Designing a nanobody against a bacterial glutaredoxin

How does a binder grip a surface where oily and charged side chains sit side by side? Our target, a glutaredoxin from Pseudomonadota, poses this problem along a helix and its neighbouring loop, where leucine and proline lie among aspartate, glutamate and arginine. Burying hydrocarbon is generally rewarding, while taking water away from a charge is costly.

The target sequence: MQHTEIYFKTWCPYSQNALALLDKKGVSYTAIDVTNDLPRELEMRERTGRTSVPQIFIGELHVGGFDDINALDKSGKLDELLAGEDATVAA

The starting nanobody: EVQLLESGGGEVQPGGSLRLSCAASGFTFSIDAMSWYRQAPGKQREWVSVITRDGITYYAESVKGRFTISRDNAKNTLYLQMSSLRAEDTAVYYCARLDRRSGGRPQWSWGQGTLVTVKP

Folding the sequences together gives this model.
Amino acid sequence: MQHTEIYFKTWCPYSQNALALLDKKGVSYTAIDVTNDLPRELEMRERTGRTSVPQIFIGELHVGGFDDINALDKSGKLDELLAGEDATVAA
Amino acid sequence: EVQLLESGGGEVQPGGSLRLSCAASGFTFSIDAMSWYRQAPGKQREWVSVITRDGITYYAESVKGRFTISRDNAKNTLYLQMSSLRAEDTAVYYCARLDRRSGGRPQWSWGQGTLVTVKP
Repeated sequence: MQHTEIYFKTWCPYSQNALALLDKKGVSYTAIDVTNDLPRELEMRERTGRTSVPQIFIGELHVGGFDDINALDKSGKLDELLAGEDATVAA
Repeated sequence: EVQLLESGGGEVQPGGSLRLSCAASGFTFSIDAMSWYRQAPGKQREWVSVITRDGITYYAESVKGRFTISRDNAKNTLYLQMSSLRAEDTAVYYCARLDRRSGGRPQWSWGQGTLVTVKP
């Protein structure tokens, strides 16, 4: 199983939706709260080139935000990535 | 080997002041942003302040105007001057380094912390 990370802000609806999706999948993940944490937010920006939350990684793959992970779930590809199948060839 | 050693914690009355120090070794201190975090009993670790390599400072809203972060690159030392201390400032204070120059995924280094207690 690939390690999943999510950068989020507590008040952000897209962040809340992404966390709920991961919880529904029943996988463990590292939730990185950047709401009031400037160095963690800068880390997210450096890793992703993005300024918005949420930002999700599965292993080394930058999935993107909520719309991106939600699209992967609807296509059935999210389950494959979470299980570690071919995650390194995506992107 | 990266080492961060905090000192200067102790007990203080409300409204008092303390100066925390963090001695750094094992990396090129002058080129990294350095941060202070704190963790109160039973709570999540929270960010307090950061100083960039160029000396630009940022603060969490809860400490703005009361705490001053600084660095002395000749001594490889990070400081936190805390003033107007309140009971809610009671926590273990950690020095932290984010290595943005190692390539790949950024790496964090943490000290073991120094306890600040503000008596109610």

Residues are numbered sequentially along each chain, not by an antibody scheme. Every structure and outcome here is computed, and none is confirmed by experiment. Each mutant is built on and compared with the best design so far, called the reference. Our first reference is the starting nanobody, which has no reliable predicted placement on the target.

1. Problem: With no settled pose, binder R105 and W108, in the CDR3 loop, have no known partners. Is R105->S/W108->R a favourable change? Solution: No, it is predicted to be unfavourable, and the reference stands. The mutant cannot be placed either, so contacts offer no explanation.

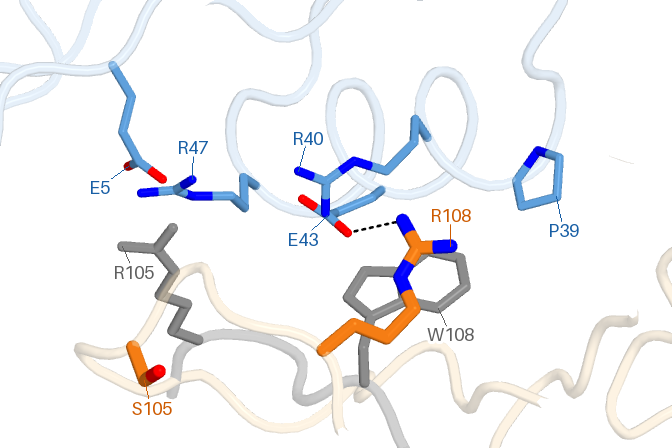
R105->S/W108->R near target E5, P39, R40, E43 and R47, with old side chains gray, new ones orange and target residues blue. Dashes in these pictures mark polar contacts in a single prediction; the description keeps to bonds found in a majority of the models.

2. Problem: Binder R100 and Q107, also in CDR3, likewise lack assignable contacts. Would R100->F/Q107->E outcompete the reference? Solution: Yes, it is predicted to, and both mutations carry forward. A definite pose appears, with F100 against target L42 and E46, while E107 makes no lasting contact. The ring plausibly suits leucine and the carbon stem of glutamate, though we cannot divide the credit between the mutations.

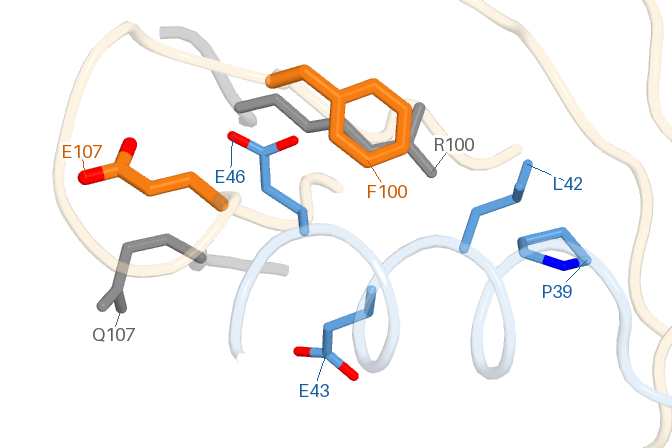
R100->F/Q107->E near target P39, L42, E43 and E46.

3. Problem: Binder R105 now forms salt bridges with target E5 and E43, lies against the like-charged R47 and is close to R40. Binder W108 covers target P39 and R40 and hydrogen-bonds to E43. Does R105->S/W108->Y bind more tightly or more loosely? Solution: Far more loosely, by prediction, so we discard it. The pose becomes uncertain, perhaps because the salt bridges and the large indole ring go together.

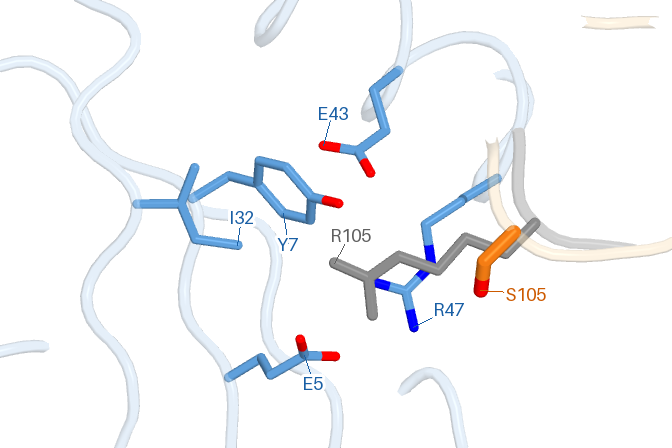
R105->S, superimposed on the reference pose, near target E5, Y7, I32, E43 and R47.

4. Problem: Binder F100 rests on target L42 and E46, and binder R105 pairs with target E5 and E43. Should we prioritize F100->Y/R105->K? Solution: No, predicted binding falls. No dependable pose remains, although both mutations are conservative. The added hydroxyl may be awkward to bury, or lysine may fail to reproduce arginine's geometry.

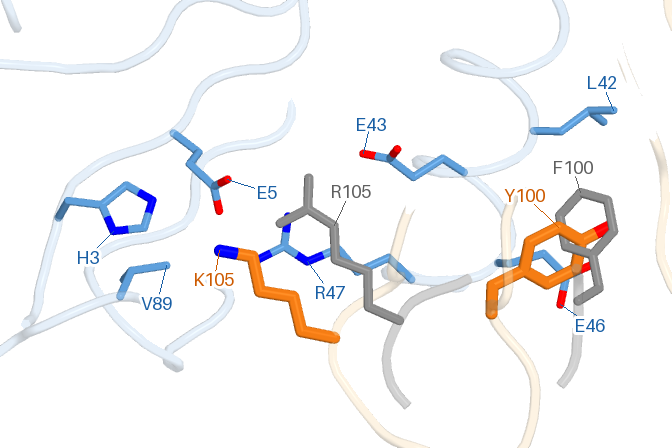
F100->Y/R105->K near target E5, L42, E43, E46 and R47.

5. Problem: In CDR3, binder L98 grazes target P39, and binder P106 sits against target E43, E46 and R47. Should we expect L98->Y/P106->Q to improve the binder? Solution: No, expect a large decline. The mutant has no clear placement. Tyrosine might crowd the interface, or losing proline's rigid ring might loosen the loop.

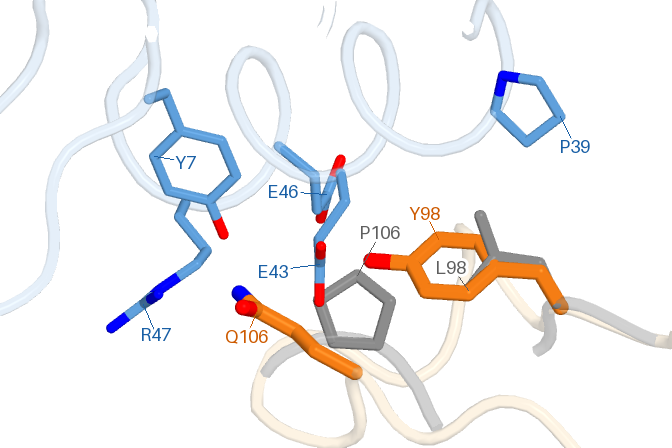
L98->Y/P106->Q, superimposed on the reference pose, near target P39, E43, E46 and R47.

6. Problem: Binder A33, in CDR1, has no steady partner, while Y58, in CDR2, leans on target L38. Is A33->L/Y58->W favourable? Solution: Yes, the prediction is favourable, and this becomes the reference. L33 just reaches target P39 and L42, and W58 keeps the contact with target L38. Extra hydrocarbon near this oily patch may help, but either mutation could be responsible.

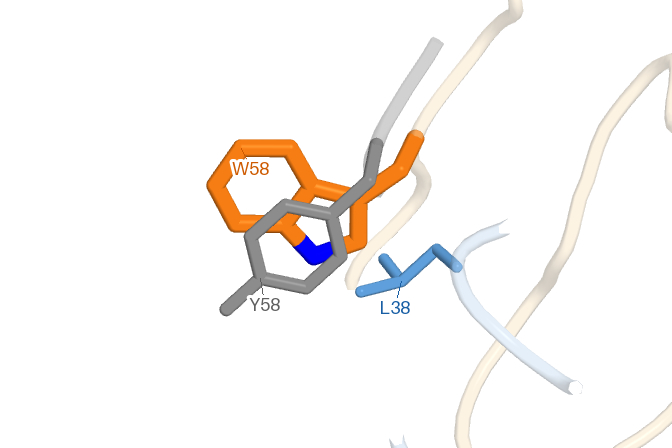
Y58->W beside target L38.

7. Problem: Binder W58 lies on target L38, and binder P106 on target E43, E46 and R47. Would W58->V/P106->Q outcompete the reference? Solution: No, it is predicted to lose by a wide margin. Its pose is unresolved. Both mutants carrying Q106 fare badly, suggesting that the proline matters, although valine may also be too short to reach target L38.

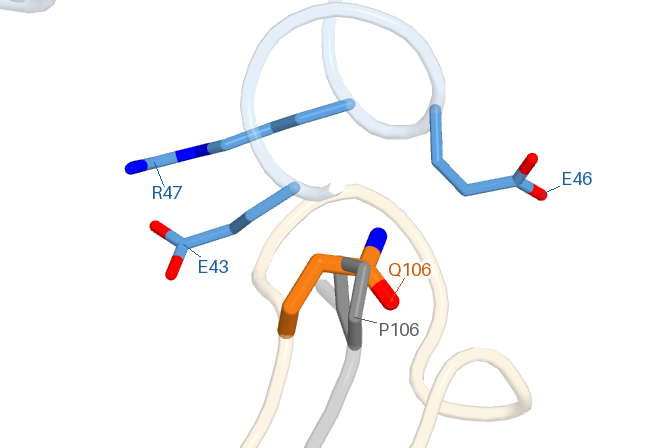
P106->Q near target E43, E46 and R47.

8. Problem: Binder D32, in CDR1, makes no steady contact, and binder W58 still meets target L38. Does D32->S/W58->Y bind more tightly or more loosely? Solution: More tightly, as modelled, and we adopt both mutations. S32 also lacks a partner, the restored Y58 touches target L38, and binder R105 loses its salt bridge to target E43. These contacts do not explain the gain, but tryptophan appears unnecessary at position 58.

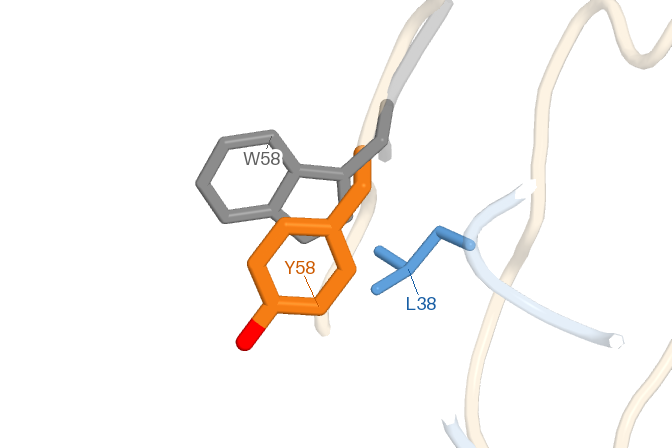
W58->Y beside target L38.

9. Problem: Binder R105 pairs with target E5 and lies against R47, while binder W108 covers target P39 and R40 and hydrogen-bonds to E43. Should we prioritize R105->S/W108->P? Solution: There is no particular reason to: predicted binding is about the same, and the reference stays. S105 hydrogen-bonds to target E5, and P108 meets target R40. Binder L33 gains contact with target L42 and E43, and binder S35 with target P39, while binder W47, L98 and F100 lose some packing. This rearrangement may offset the missing indole.

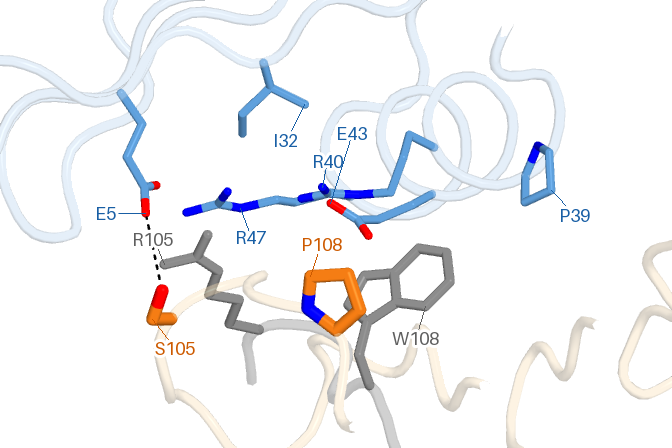
R105->S/W108->P near target E5, P39, R40, E43 and R47.

10. Problem: Binder F29, in CDR1, has no steady contact with the target. Should we expect F29->D to improve the binder? Solution: Yes, a large improvement is expected, and D29 joins the reference. It has no steady contact either, yet binder L33 and V50 settle onto target L42, and binder S35 onto target P39. Binder F100 leaves target L42, and binder R105 loses both its bridge to target E5 and its closeness to the like-charged R47. The effect seems indirect, perhaps a change in CDR1 shape that reseats the binder.

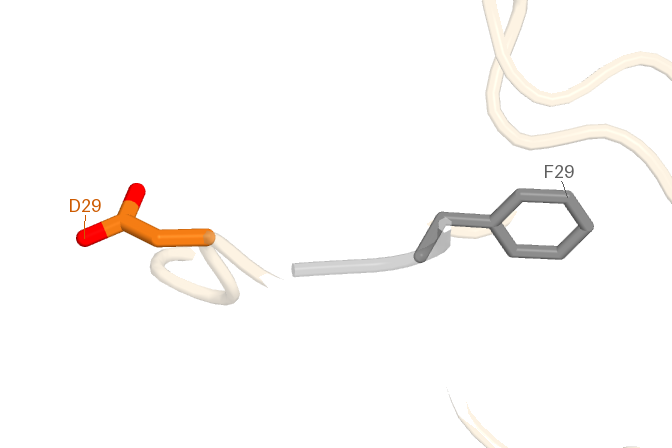
F29->D with the two binders superimposed and no target residue close enough to draw.

11. Problem: Binder L33 rests on target L42, which binder T52, in CDR2, only brushes. Is L33->P/T52->E favourable? Solution: No, it is predicted to be strongly unfavourable. P33 merely grazes target E46, and E52 lies against target L42. Among other shifts, binder V50 loses target P39 and binder Y58 loses target L42. Proline may distort CDR1, and a carboxylate is probably a poor neighbour for leucine.

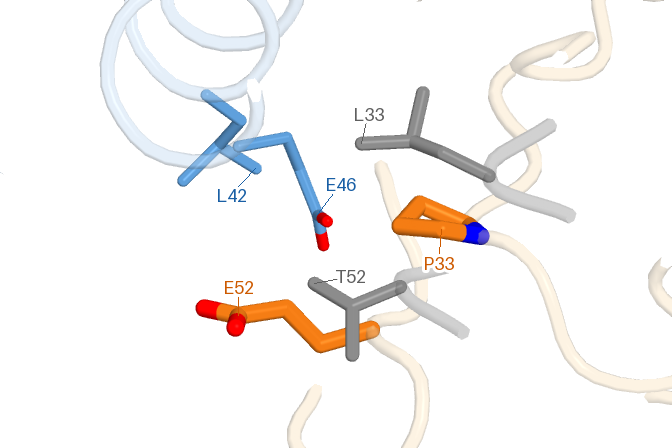
L33->P/T52->E near target L42 and E46.

12. Problem: Binder F100 now lies along target E46 and R47, and binder W108 still engages target P39, R40 and E43. Would F100->N/W108->T outcompete the reference? Solution: No, it is predicted to lose heavily. N100 meets target E43 and R47, and T108 hydrogen-bonds to target R40. Binder L33 gains packing, while binder W47 and P106 lose some. Small polar groups probably cannot replace the surface that the two aromatic side chains cover.

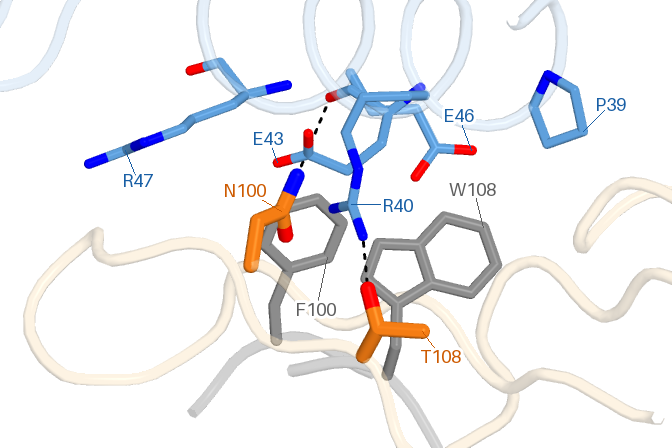
F100->N/W108->T near target P39, R40, E43, E46 and R47.

13. Problem: Binder L98 sits against target E43. Does L98->W bind more tightly or more loosely? Solution: More loosely, says the prediction, so leucine stays. W98 reaches target E46 and R47 as well as E43, but wider contact need not be better. The bulky ring may shield these charges from water without compensating them.

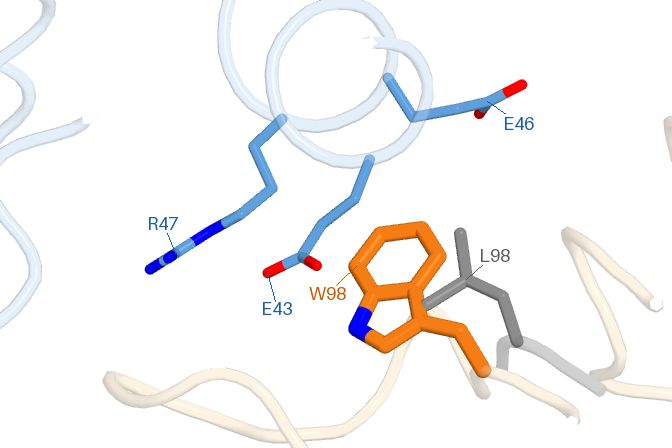
L98->W near target E43, E46 and R47.

14. Problem: Binder F100 covers target E46 and R47. Should we prioritize F100->L? Solution: Not particularly, since predicted binding is essentially unchanged, and we keep F100. L100 touches the same residues, and binder R105 regains its bridge to target E5 while approaching the like-charged R47. A nonpolar side chain seems sufficient here, aromatic or not.

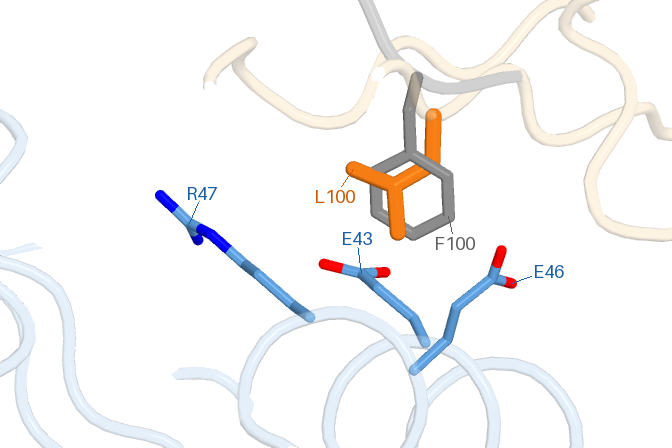
F100->L near target E43, E46 and R47.

15. Problem: Binder G104, in CDR3, skims target R47, while binder W108 spans target P39 and R40 and hydrogen-bonds to E43. Should we expect G104->W/W108->L to improve the binder? Solution: No, expect a steep decline. W104 still only skims target R47, L108 hardly reaches target R40, and binder F100 loses target R47. New polar links from binder R105 to target H3 and E5 apparently cannot repay the lost packing and hydrogen bond.

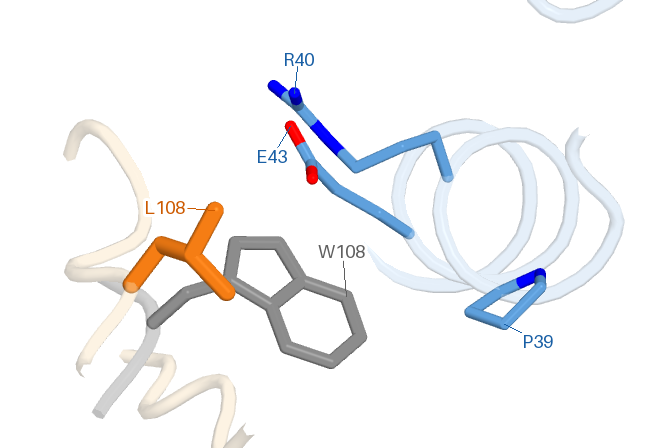
W108->L near target P39, R40 and E43.

16. Problem: Binder L33 touches target L42, and binder F100 touches target E46 and R47. Is L33->A/F100->R, which restores two starting residues, favourable? Solution: No, it is computed to be unfavourable. A33 has no steady contact, while R100 forms a salt bridge with target E46. That charge pair is probably worth less than the nonpolar packing surrendered at the two positions.

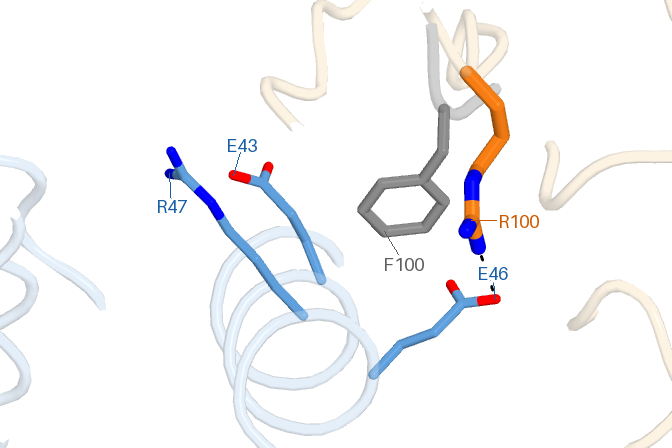
F100->R near target E43, E46 and R47.

17. Problem: Take the same contacts, binder L33 on target L42 and binder F100 on target E46 and R47. Would L33->F/F100->K outcompete the reference? Solution: No, it is predicted to lose. F33 covers target P39 and L42, but binder S35 loses target P39, and K100 scarcely meets target E46. Binder R105 again approaches target E5 and R47. Poorer packing at position 100 is a plausible cause, as is crowding by the new ring.

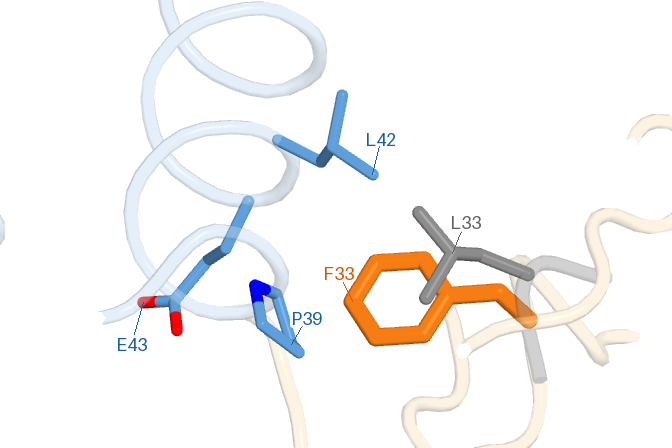
L33->F near target P39, L42 and E43.

18. Problem: Binder F100 lies on target E46 and R47, and binder G104 just brushes the latter. Does F100->N/G104->F bind more tightly or more loosely? Solution: More loosely, as modelled, and the reference stands. N100 only grazes target E46, while F104 makes a backbone hydrogen bond to target R47 and rests on E60. These additions seemingly fail to make up for the packing lost at position 100.

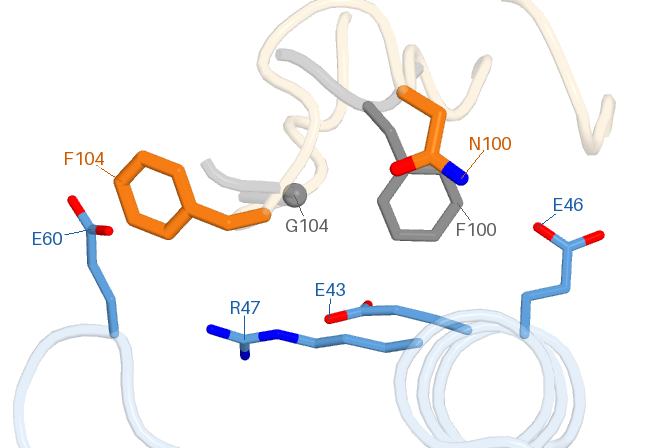
F100->N/G104->F near target E43, E46, R47 and E60.

The best design overall is mutant 10, which carries F29->D/D32->S/A33->L/R100->F/Q107->E relative to the start. It is predicted to bind far better than the starting nanobody, through a confidently modelled interface.

Its sequence: EVQLLESGGGEVQPGGSLRLSCAASGFTDSISLMSWYRQAPGKQREWVSVITRDGITYYAESVKGRFTISRDNAKNTLYLQMSSLRAEDTAVYYCARLDFRSGGRPEWSWGQGTLVTVKP

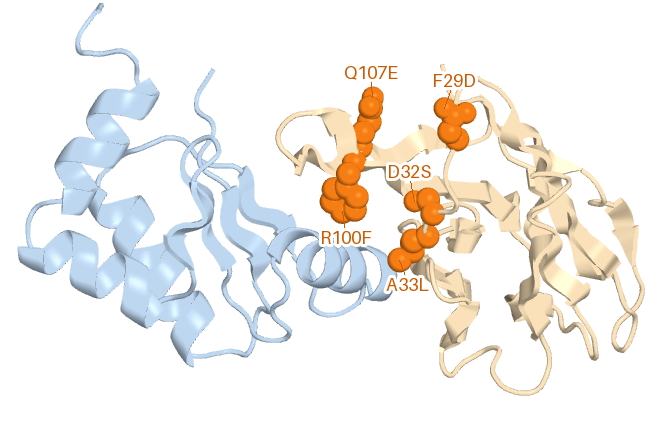
The whole final complex, with the target pale blue, the binder pale orange and side chains that differ from the start as orange spheres.

What, then, does this target want? The predictions favour nonpolar cover for target L38, P39 and L42, supplied by binder L33, V50 and Y58 and the framework residues Y37 and W47, with S35 alongside. Polar anchors accompany it: binder Y37 hydrogen-bonds to target D37, and binder R53 forms a salt bridge with target E46, although no mutant tests either.

Even on target R40, E43, E46 and R47, the predictions mostly favour packing. In the binder, that means leucine rather than tryptophan at 98, phenylalanine or leucine at 100, and probably proline at 106. Tryptophan at 108 offers both a broad surface and a hydrogen bond, though proline there, together with S105, does about as well. Away from the contacts, aspartate is strongly favoured over phenylalanine at binder position 29.

The predictions discourage polar or charged residues at binder position 100, glutamine at 106, and P33 combined with E52. Bulky rings at 104 do not rescue packing lost elsewhere. Each of these warnings comes from paired mutations, so none convicts a single residue.